Mutating a nanobody against an Ltp-like HTH domain protein

The target was the putative host cell surface-exposed lipoprotein Ltp-like HTH region domain-containing protein.

Target sequence: MLKEAQAELEKKQKEQEASVPVEYKNALKQADSYANRMHMSKQGVYDQLTSEYGGKFTADAAQYAIDNVKSDWNNNALEQAKRYQSMMSMSTSRIYDQLTSQYGGKFTPEEAQYAIDNLGN

Starting nanobody, numbered sequentially rather than by an antibody scheme: QVQLQESGGGLVQAGGSLRLSCTTSGLPFRYYILSWFRQAPGEEREFVGAILGSSDSTDYADSVKGRFTISRDNAKNTFYLQMNSLKTEDTAVYYCAANSNGYSRDDKDYPYWGQGTQVTVSS

Predicted starting complex, target first:
């Protein structure tokens, strides 16, 4: 029962992966780097993937990438906040504004508030 | 169309000073991280320093701390690298770069680049 269910899940996963275009797989690899190395927001990753000056992925490939990338978006906001505080000596109020700006970090207010609440930990 | 253009490079003797400018267009300047990088022949491109467009918050590589200063003029969409006490090791092509998605010192994280300006420091 459990082993049969696990085998069926693994088979379904392999079939799904085999049907994914290479551009989508490459967009997902790049999304992993932006999200987990640079600690960008979900919207920031999408915008970087589609940018004329960034990934130049199609909208469909970028959407696939952000739907499938595994990242802790609250932690990403916190890691960015730590960089702004420690490396650029910014106040928490300015950090919040930078994280949430649609011209800046593009984090949600909830993600930015999580970051501010946890900067002292 | 986003454009960044460096100017102010040239030949200077060791111990001298030089000021580079980076004029930008097509960017909503305020929330961008505005950075300088440099690349000497045969070497990897390295971070020099950064300023946040909305404030005077700055960060510098250890090798230039105390000698280089980054500033900005939002009315002109321009930011600057003031280089003092120049050393022959500062010889490089200097690039300006911009990014809004998160702070980083890694050149791979910057989508917008100028074409570079040569700085040569002679002994």
């Amino acid at each position: 029962m459990l082993k049969e269910a696990q085998a069926e899940l693994e088979k379904k996963q392999k079939e799904q992966e085999a049907s994914v275009p290479v551009e989508y797989k490459n967009a997902l690899k790049q999304a992993d780097s932006y999200a987990n190395r640079m600690h960008m927001s979900k919207q920031g990753v999408y915008d970087q993937l589609t940018s004329e000056y960034g990934g130049k992925f199609t909208a469909d490939a970028a959407q696939y990438a952000i739907d499938n990338v595994k990242s802790d978006w609250n932690n990403n906001a916190l890691e960015q906040a730590k960089r702004y505080q420690s490396m650029m000596s910014m106040s928490t109020s300015r950090i919040y504004d930078q994280l949430t700006s649609q011209y800046g970090g593009k984090f949600t207010p909830e993600e930015a508030q999580y970051a501010i609440d946890n900067l002292g930990n | 169309q986003v454009q960044l253009q460096e100017s102010g490079g040239g030949l200077v003797q060791a111990g001298g000073s030089l000021r580079l400018s980076c004029t930008t267009s097509g960017l909503p300047f305020r929330y961008y991280i505005l950075s300088w990088f440099r690349q000497a022949p045969g070497e990897e491109r390295e971070f020099v320093g950064a300023i946040l467009g909305s404030s005077d918050s700055t960060d510098y590589a250890d090798s230039v701390k105390g000698r280089f200063t980054i500033s900005r003029d939002n009315a002109k969409n321009t930011f600057y690298l003031q280089m003092n006490s120049l050393k022959t090791e500062d010889t490089a092509v200097y690039y300006c770069a911009a990014n809004s998605n998160g702070y980083s010192r890694d050149d791979k994280d910057y989508p917008y680049w100028g074409q570079g300006t040569q700085v040569t420091v002679s002994s």

All structures and outcomes here were computed predictions, and none was tested experimentally.

The first variant put arginine in place of Leu52 in the binder's CDR2, with serine in place of Asn99 and isoleucine in place of Tyr103 in CDR3. It was predicted to destabilize the complex greatly. Binder Leu52 had rested on target Met90, and binder Tyr103 on target Tyr84, Met87 and Met88. Disturbing this hydrophobic patch was a plausible cause, but the variant had no reliable pose to inspect.

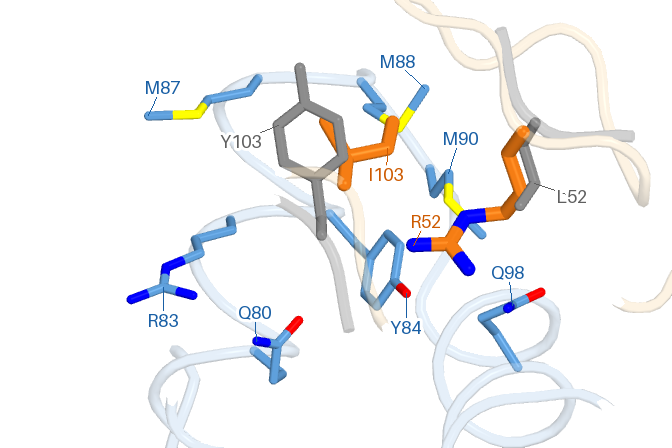
Binder Ile103 and Arg52 overlaid on the earlier pose near target Tyr84, Met87, Met88 and Met90, with old side chains gray, new ones orange and target residues blue. In every panel, a dashed line is a polar contact in that particular model; a bond that most other predictions lack is treated as absent in the text.

Serine in place of Tyr31 in CDR1 was predicted to destabilize the complex. The tyrosine had packed against target Gln98, Ser101 and Tyr103 and made a backbone hydrogen bond to Gln98. Serine only grazed target Tyr103, and new hydrogen bonds elsewhere apparently did not compensate.

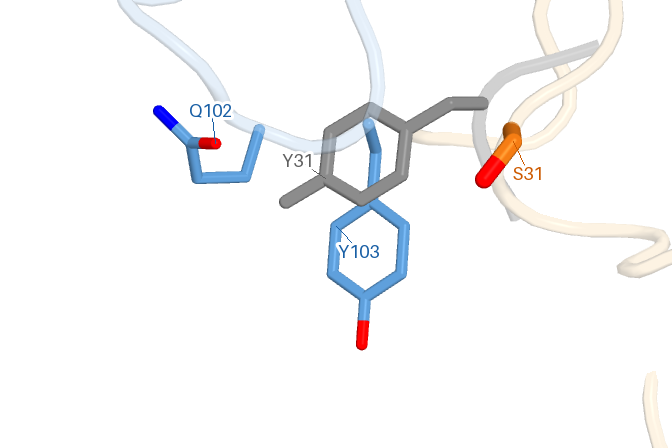
Serine in place of binder Tyr31 near target Gln102 and Tyr103, with the old binder overlaid on the new pose.

Glutamine in place of Asn101 and leucine in place of Pro111, both in CDR3, were together predicted to stabilize the complex, making this variant the incumbent, the design to build on. Binder residue 101 kept target Met40 and traded a hydrogen bond to target Gln48 for packing against Gly44. Leucine lay against target Gln48 and Tyr53, as proline had. The longer side chains may have fitted more snugly, though neither was tested alone.

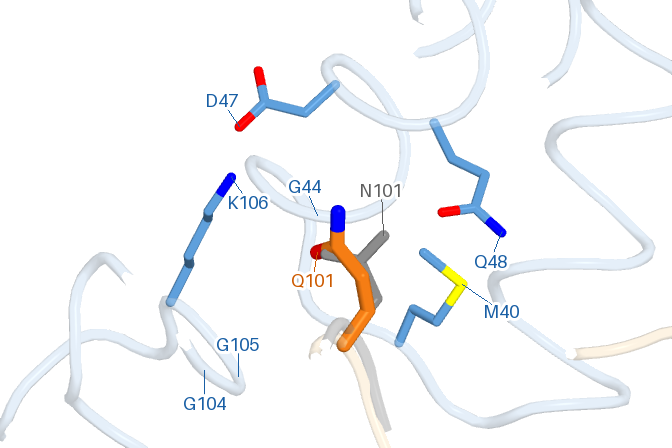
Glutamine in place of binder Asn101, with target Met40, Gly44 and Gln48.

On this incumbent, serine in place of binder Tyr31 was again predicted to destabilize the complex. It hydrogen-bonded to the backbone of target Tyr103, but losing the contacts with target Gln98 and Ser101 may have cost more.

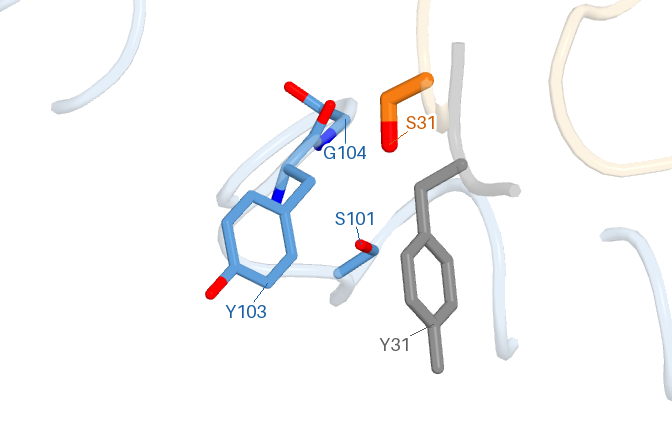
Serine in place of binder Tyr31, with target Ser101, Tyr103 and Gly104.

Threonine in place of Gly102 in CDR3 also came out as destabilizing in the prediction. It packed against target Met40 and Gln80 where glycine had hardly reached the surface. However, binder Val2 lost its packing with target Tyr53, and binder Asp59 with target Met87, suggesting that the added bulk shifted the fit.

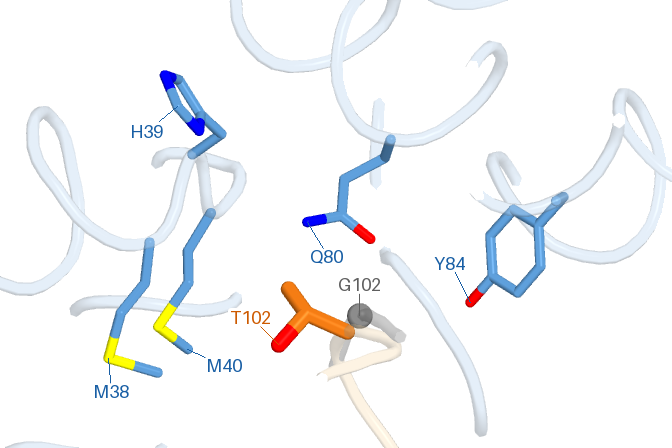
Threonine in place of binder Gly102, with target Met38, Met40 and Gln80.

With aspartate in place of Ser55 in CDR2, the complex was predicted to be destabilized. Aspartate turned a faint contact with target Arg94 into a salt bridge, but the binder lost backbone hydrogen bonds to target Tyr53 and Gln98. The charge pair seemingly came at the expense of the wider interface.

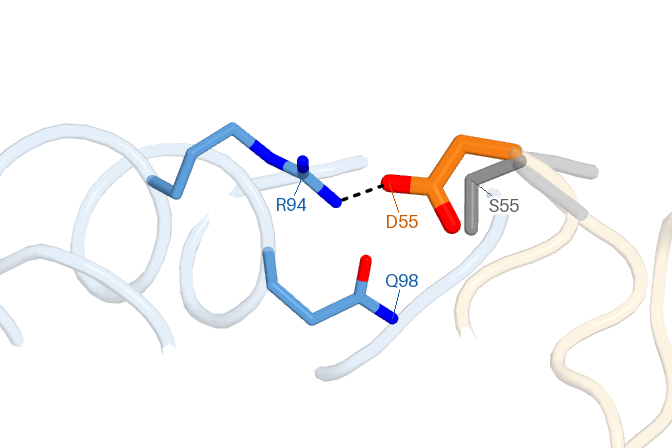
Aspartate in place of binder Ser55 near target Arg94 and Gln98, with the old binder overlaid on the new pose.

Threonine in place of Ser100 in CDR3 was predicted to destabilize the complex. Serine had hydrogen-bonded to the backbone of target Tyr103, whereas threonine merely brushed that loop. Backbone bonds to target Tyr53 and Gln98 also disappeared, probably adding to the cost.

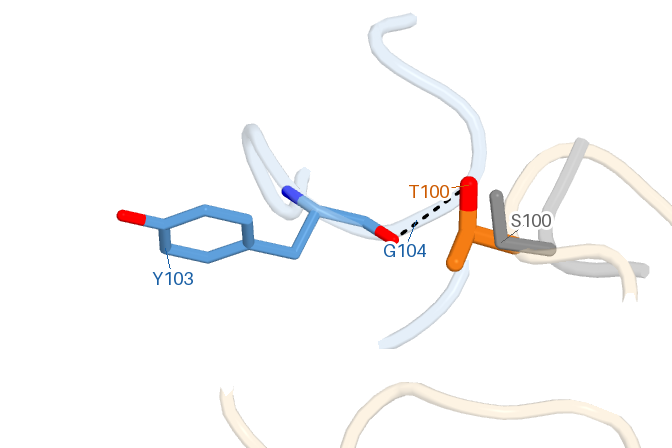
Threonine in place of binder Ser100, with target Tyr103 and Gly104.

The next variant combined isoleucine in place of Leu52 and lysine in place of Ser57 in CDR2 with phenylalanine in place of Tyr112 in CDR3. Severe destabilization was predicted. In the incumbent, Leu52 had touched target Met88, Met90 and Gln98, Ser57 had bonded to the backbone of target Met88, and Tyr112 had leaned on target Tyr53. The variant could not be placed with confidence, and no single mutation could be blamed.

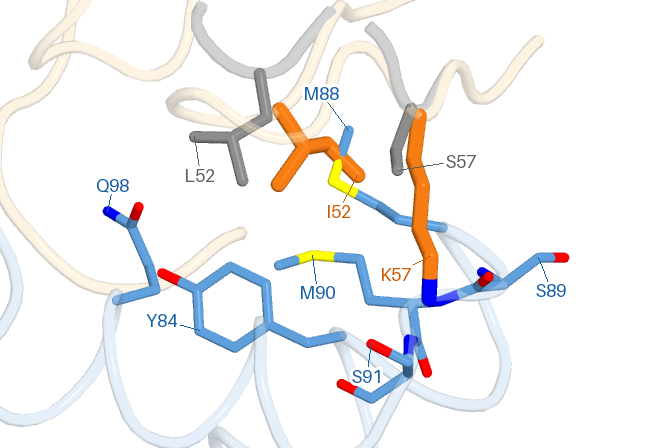
Binder Ile52 and Lys57 overlaid on the earlier pose near target Met88, Met90 and Gln98.

Glycine in place of the binder's Tyr103 was predicted to destabilize the complex. Packing against target Tyr84, Met87 and Met88 and backbone bonds to target Gln80, Arg83 and Tyr84 gave way to glancing contacts. The ring probably both covered the methionines and steadied CDR3.

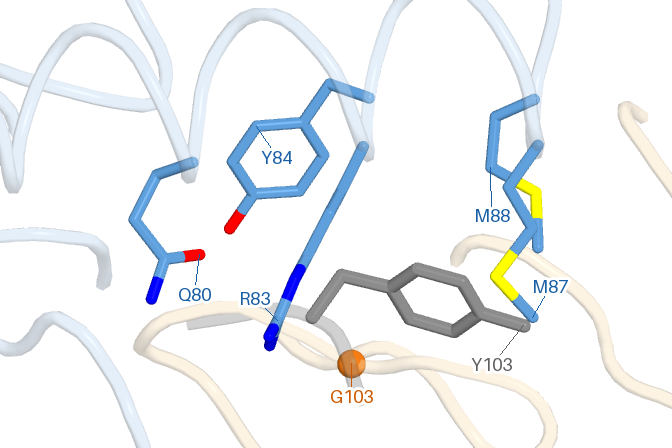
Glycine in place of binder Tyr103, with target Arg83, Tyr84, Met87 and Met88.

Serine in place of Tyr31, leucine in place of Tyr32 and threonine in place of Gly102 were jointly predicted to stabilize the complex, and this binder became the incumbent. Its Ser31 and Arg30 met target Tyr103, its Thr102 met target Met40 and Gln80, and its Leu32 made no lasting contact where tyrosine had made little. The serine and threonine had each been unfavorable alone, so leucine may have reshaped CDR1 to accommodate them, but it was never tested separately.

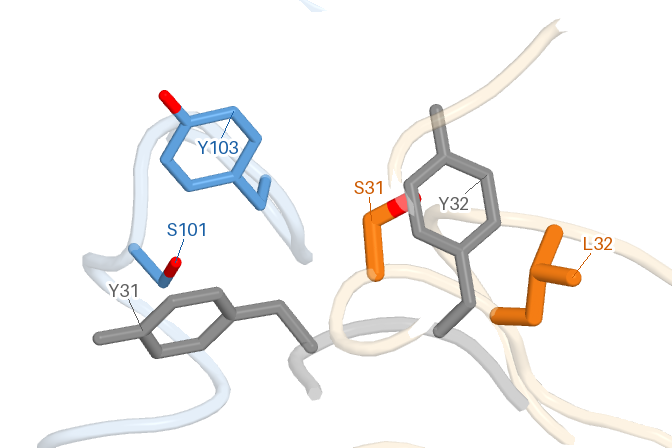
Serine and leucine in place of binder Tyr31 and Tyr32, with target Ser101 and Tyr103.

Threonine in place of binder Ser100 was tried on this background, where it was predicted to stabilize the complex and was kept. Serine had already lost its bond to the backbone of target Tyr103, so replacing it perhaps cost less than before. Threonine only skimmed target Gln48, Tyr103 and Gly104, leaving the gain itself unexplained.

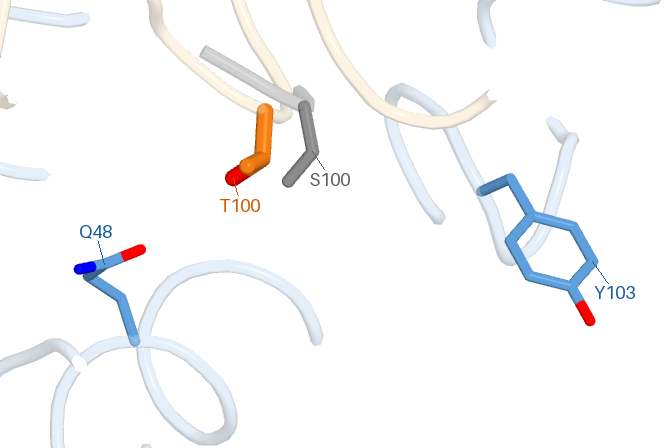
Threonine in place of binder Ser100, with target Gln48 and Tyr103.

Valine in place of Ile33 in CDR1 was predicted to destabilize the complex sharply. Isoleucine had just reached target Tyr84, valine had no consistent contact, and binder Ser57 came off target Met90. These small changes hardly explained the size of the effect, so isoleucine may have supported the binder's own loops.

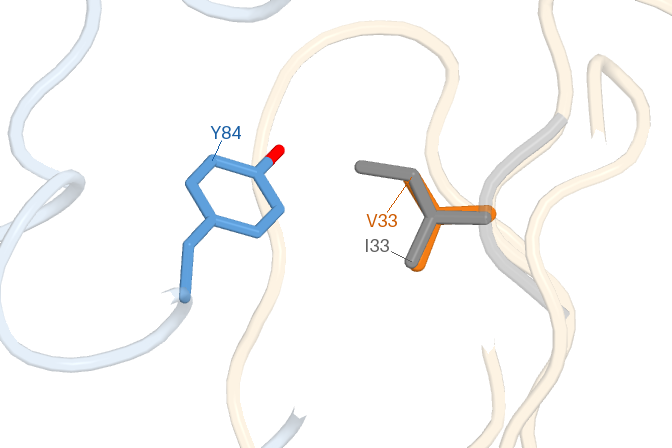
Valine in place of binder Ile33, with target Tyr84.

A large destabilization was predicted for glycine in place of binder Ser55 together with tyrosine in place of binder Thr102. Position 55 stayed marginal to the interface. Tyrosine reached target His39 and Arg83 but gave up threonine's packing on target Met40 and its bond to the backbone of target Met38. Neighboring binder Tyr103 lost its backbone bond to target Gln80, hinting at crowding.

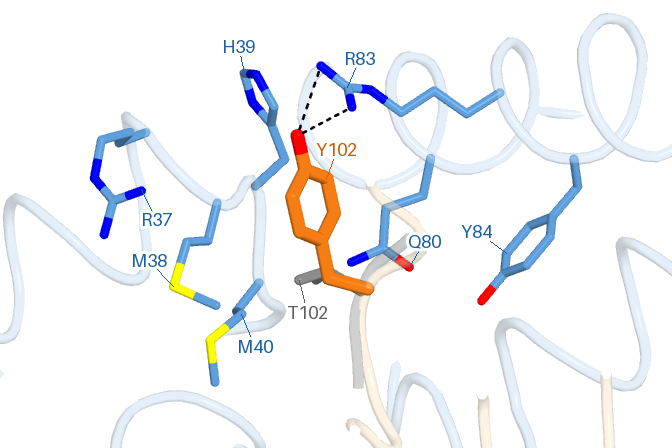
Tyrosine in place of binder Thr102, with target Met38, His39, Met40, Gln80 and Arg83.

Threonine in place of Pro28 in CDR1 was predicted to stabilize the complex and joined the incumbent. Proline had by then no persistent contact, whereas threonine settled against target Tyr103, and binder Tyr112 regained target Tyr53. Releasing proline's backbone constraint may have let the loop adjust.

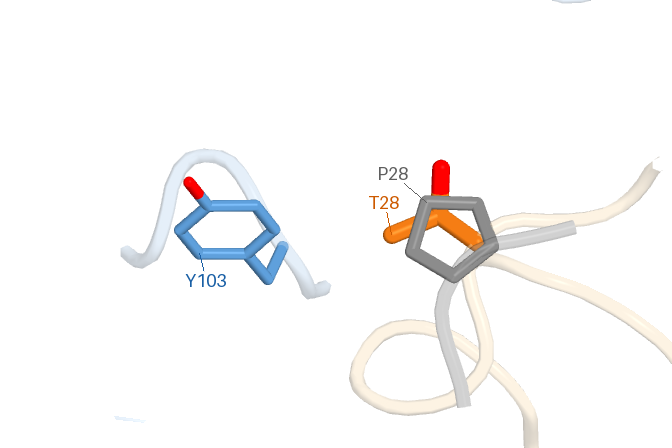
Threonine in place of binder Pro28, with target Tyr103.

Putting threonine in place of binder Ser31 was predicted to destabilize the complex. It still touched target Tyr103 but lacked serine's hydrogen bond to that backbone, and binder Thr28 lost its contact there. The extra methyl group possibly fitted poorly.

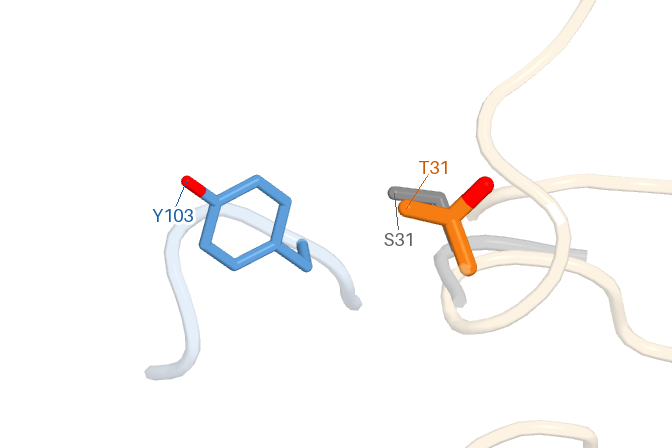
Threonine in place of binder Ser31, with target Tyr103.

A binder with leucine in place of Ser57, glycine in place of Gln101 and tyrosine in place of Thr102 was predicted to destabilize the complex heavily. Leucine kept target Met90 but lost Met88, and glycine gave up glutamine's hold on target Met40 and Gly44. Tyrosine lay against target Met38, Met40 and Gln80. Any of these mutations could have contributed.

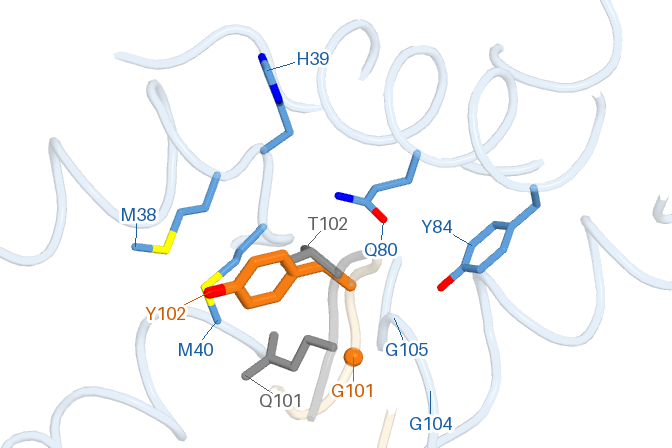
Glycine and tyrosine in place of binder Gln101 and Thr102, with target Met38, Met40 and Gln80.

Asparagine in place of binder Gln101, with leucine in place of binder Thr102, was predicted to destabilize the complex greatly. The shorter amide no longer reached target Gly44, and leucine exchanged target Met40 for Met38. Lost reach and added bulk were both plausible causes.

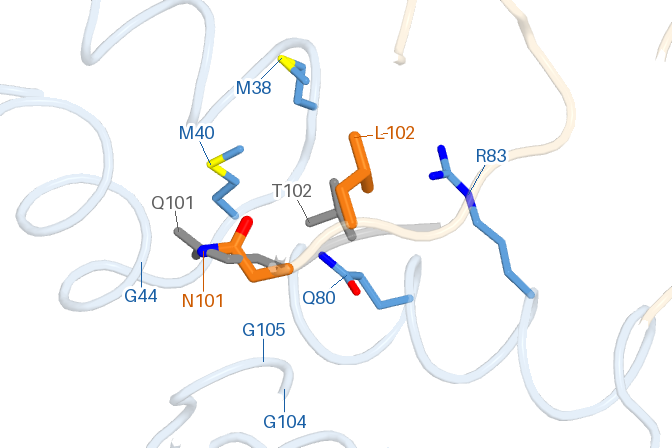
Asparagine and leucine in place of binder Gln101 and Thr102, with target Met38, Met40, Gly44 and Gln80.

The best design carried Thr28, Ser31, Leu32, Thr100, Gln101, Thr102 and Leu111. Its interface was modelled confidently, and its complex was predicted to be far more stable than the starting one.

Its sequence: QVQLQESGGGLVQAGGSLRLSCTTSGLTFRSLILSWFRQAPGEEREFVGAILGSSDSTDYADSVKGRFTISRDNAKNTFYLQMNSLKTEDTAVYYCAANTQTYSRDDKDYLYWGQGTQVTVSS

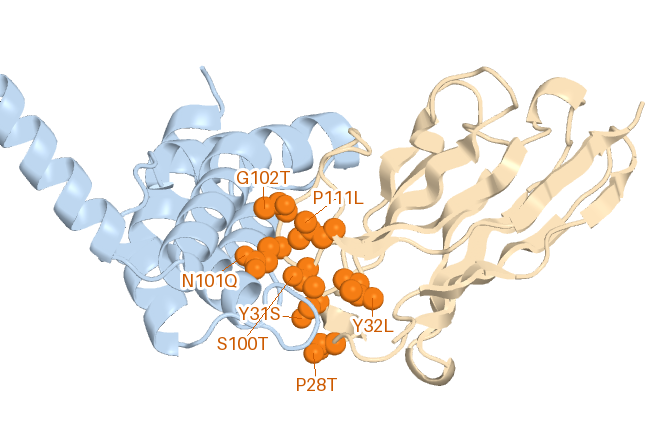
The whole final complex, with the target pale blue, the binder pale orange and side chains that differ from the start as orange spheres.

Overall, the predictions favored hydrophobic cover for target Tyr84, Met87, Met88 and Met90, supplied by the binder's aromatic Tyr103 and aliphatic Leu52 with a small Ser57 alongside. Around target Met40, Gly44 and Gln80, they favored a long amide at binder position 101 and a compact threonine at 102. Target Tyr103 suited the binder's small polar Thr28 and Ser31, although Ser31 and Thr102 helped only in combination with Leu32, and Thr100 only afterward. Binder Leu111 and Tyr112 covered the region around target Gln48 and Tyr53, while binder Asp109 paired with target Arg37.

The predictions disfavored shortening binder Ile33, removing the ring of binder Tyr103, and placing threonine at binder position 31 or aspartate at 55. They also went against every combination that shortened binder Gln101, enlarged its Thr102 or replaced its Leu52 or Ser57.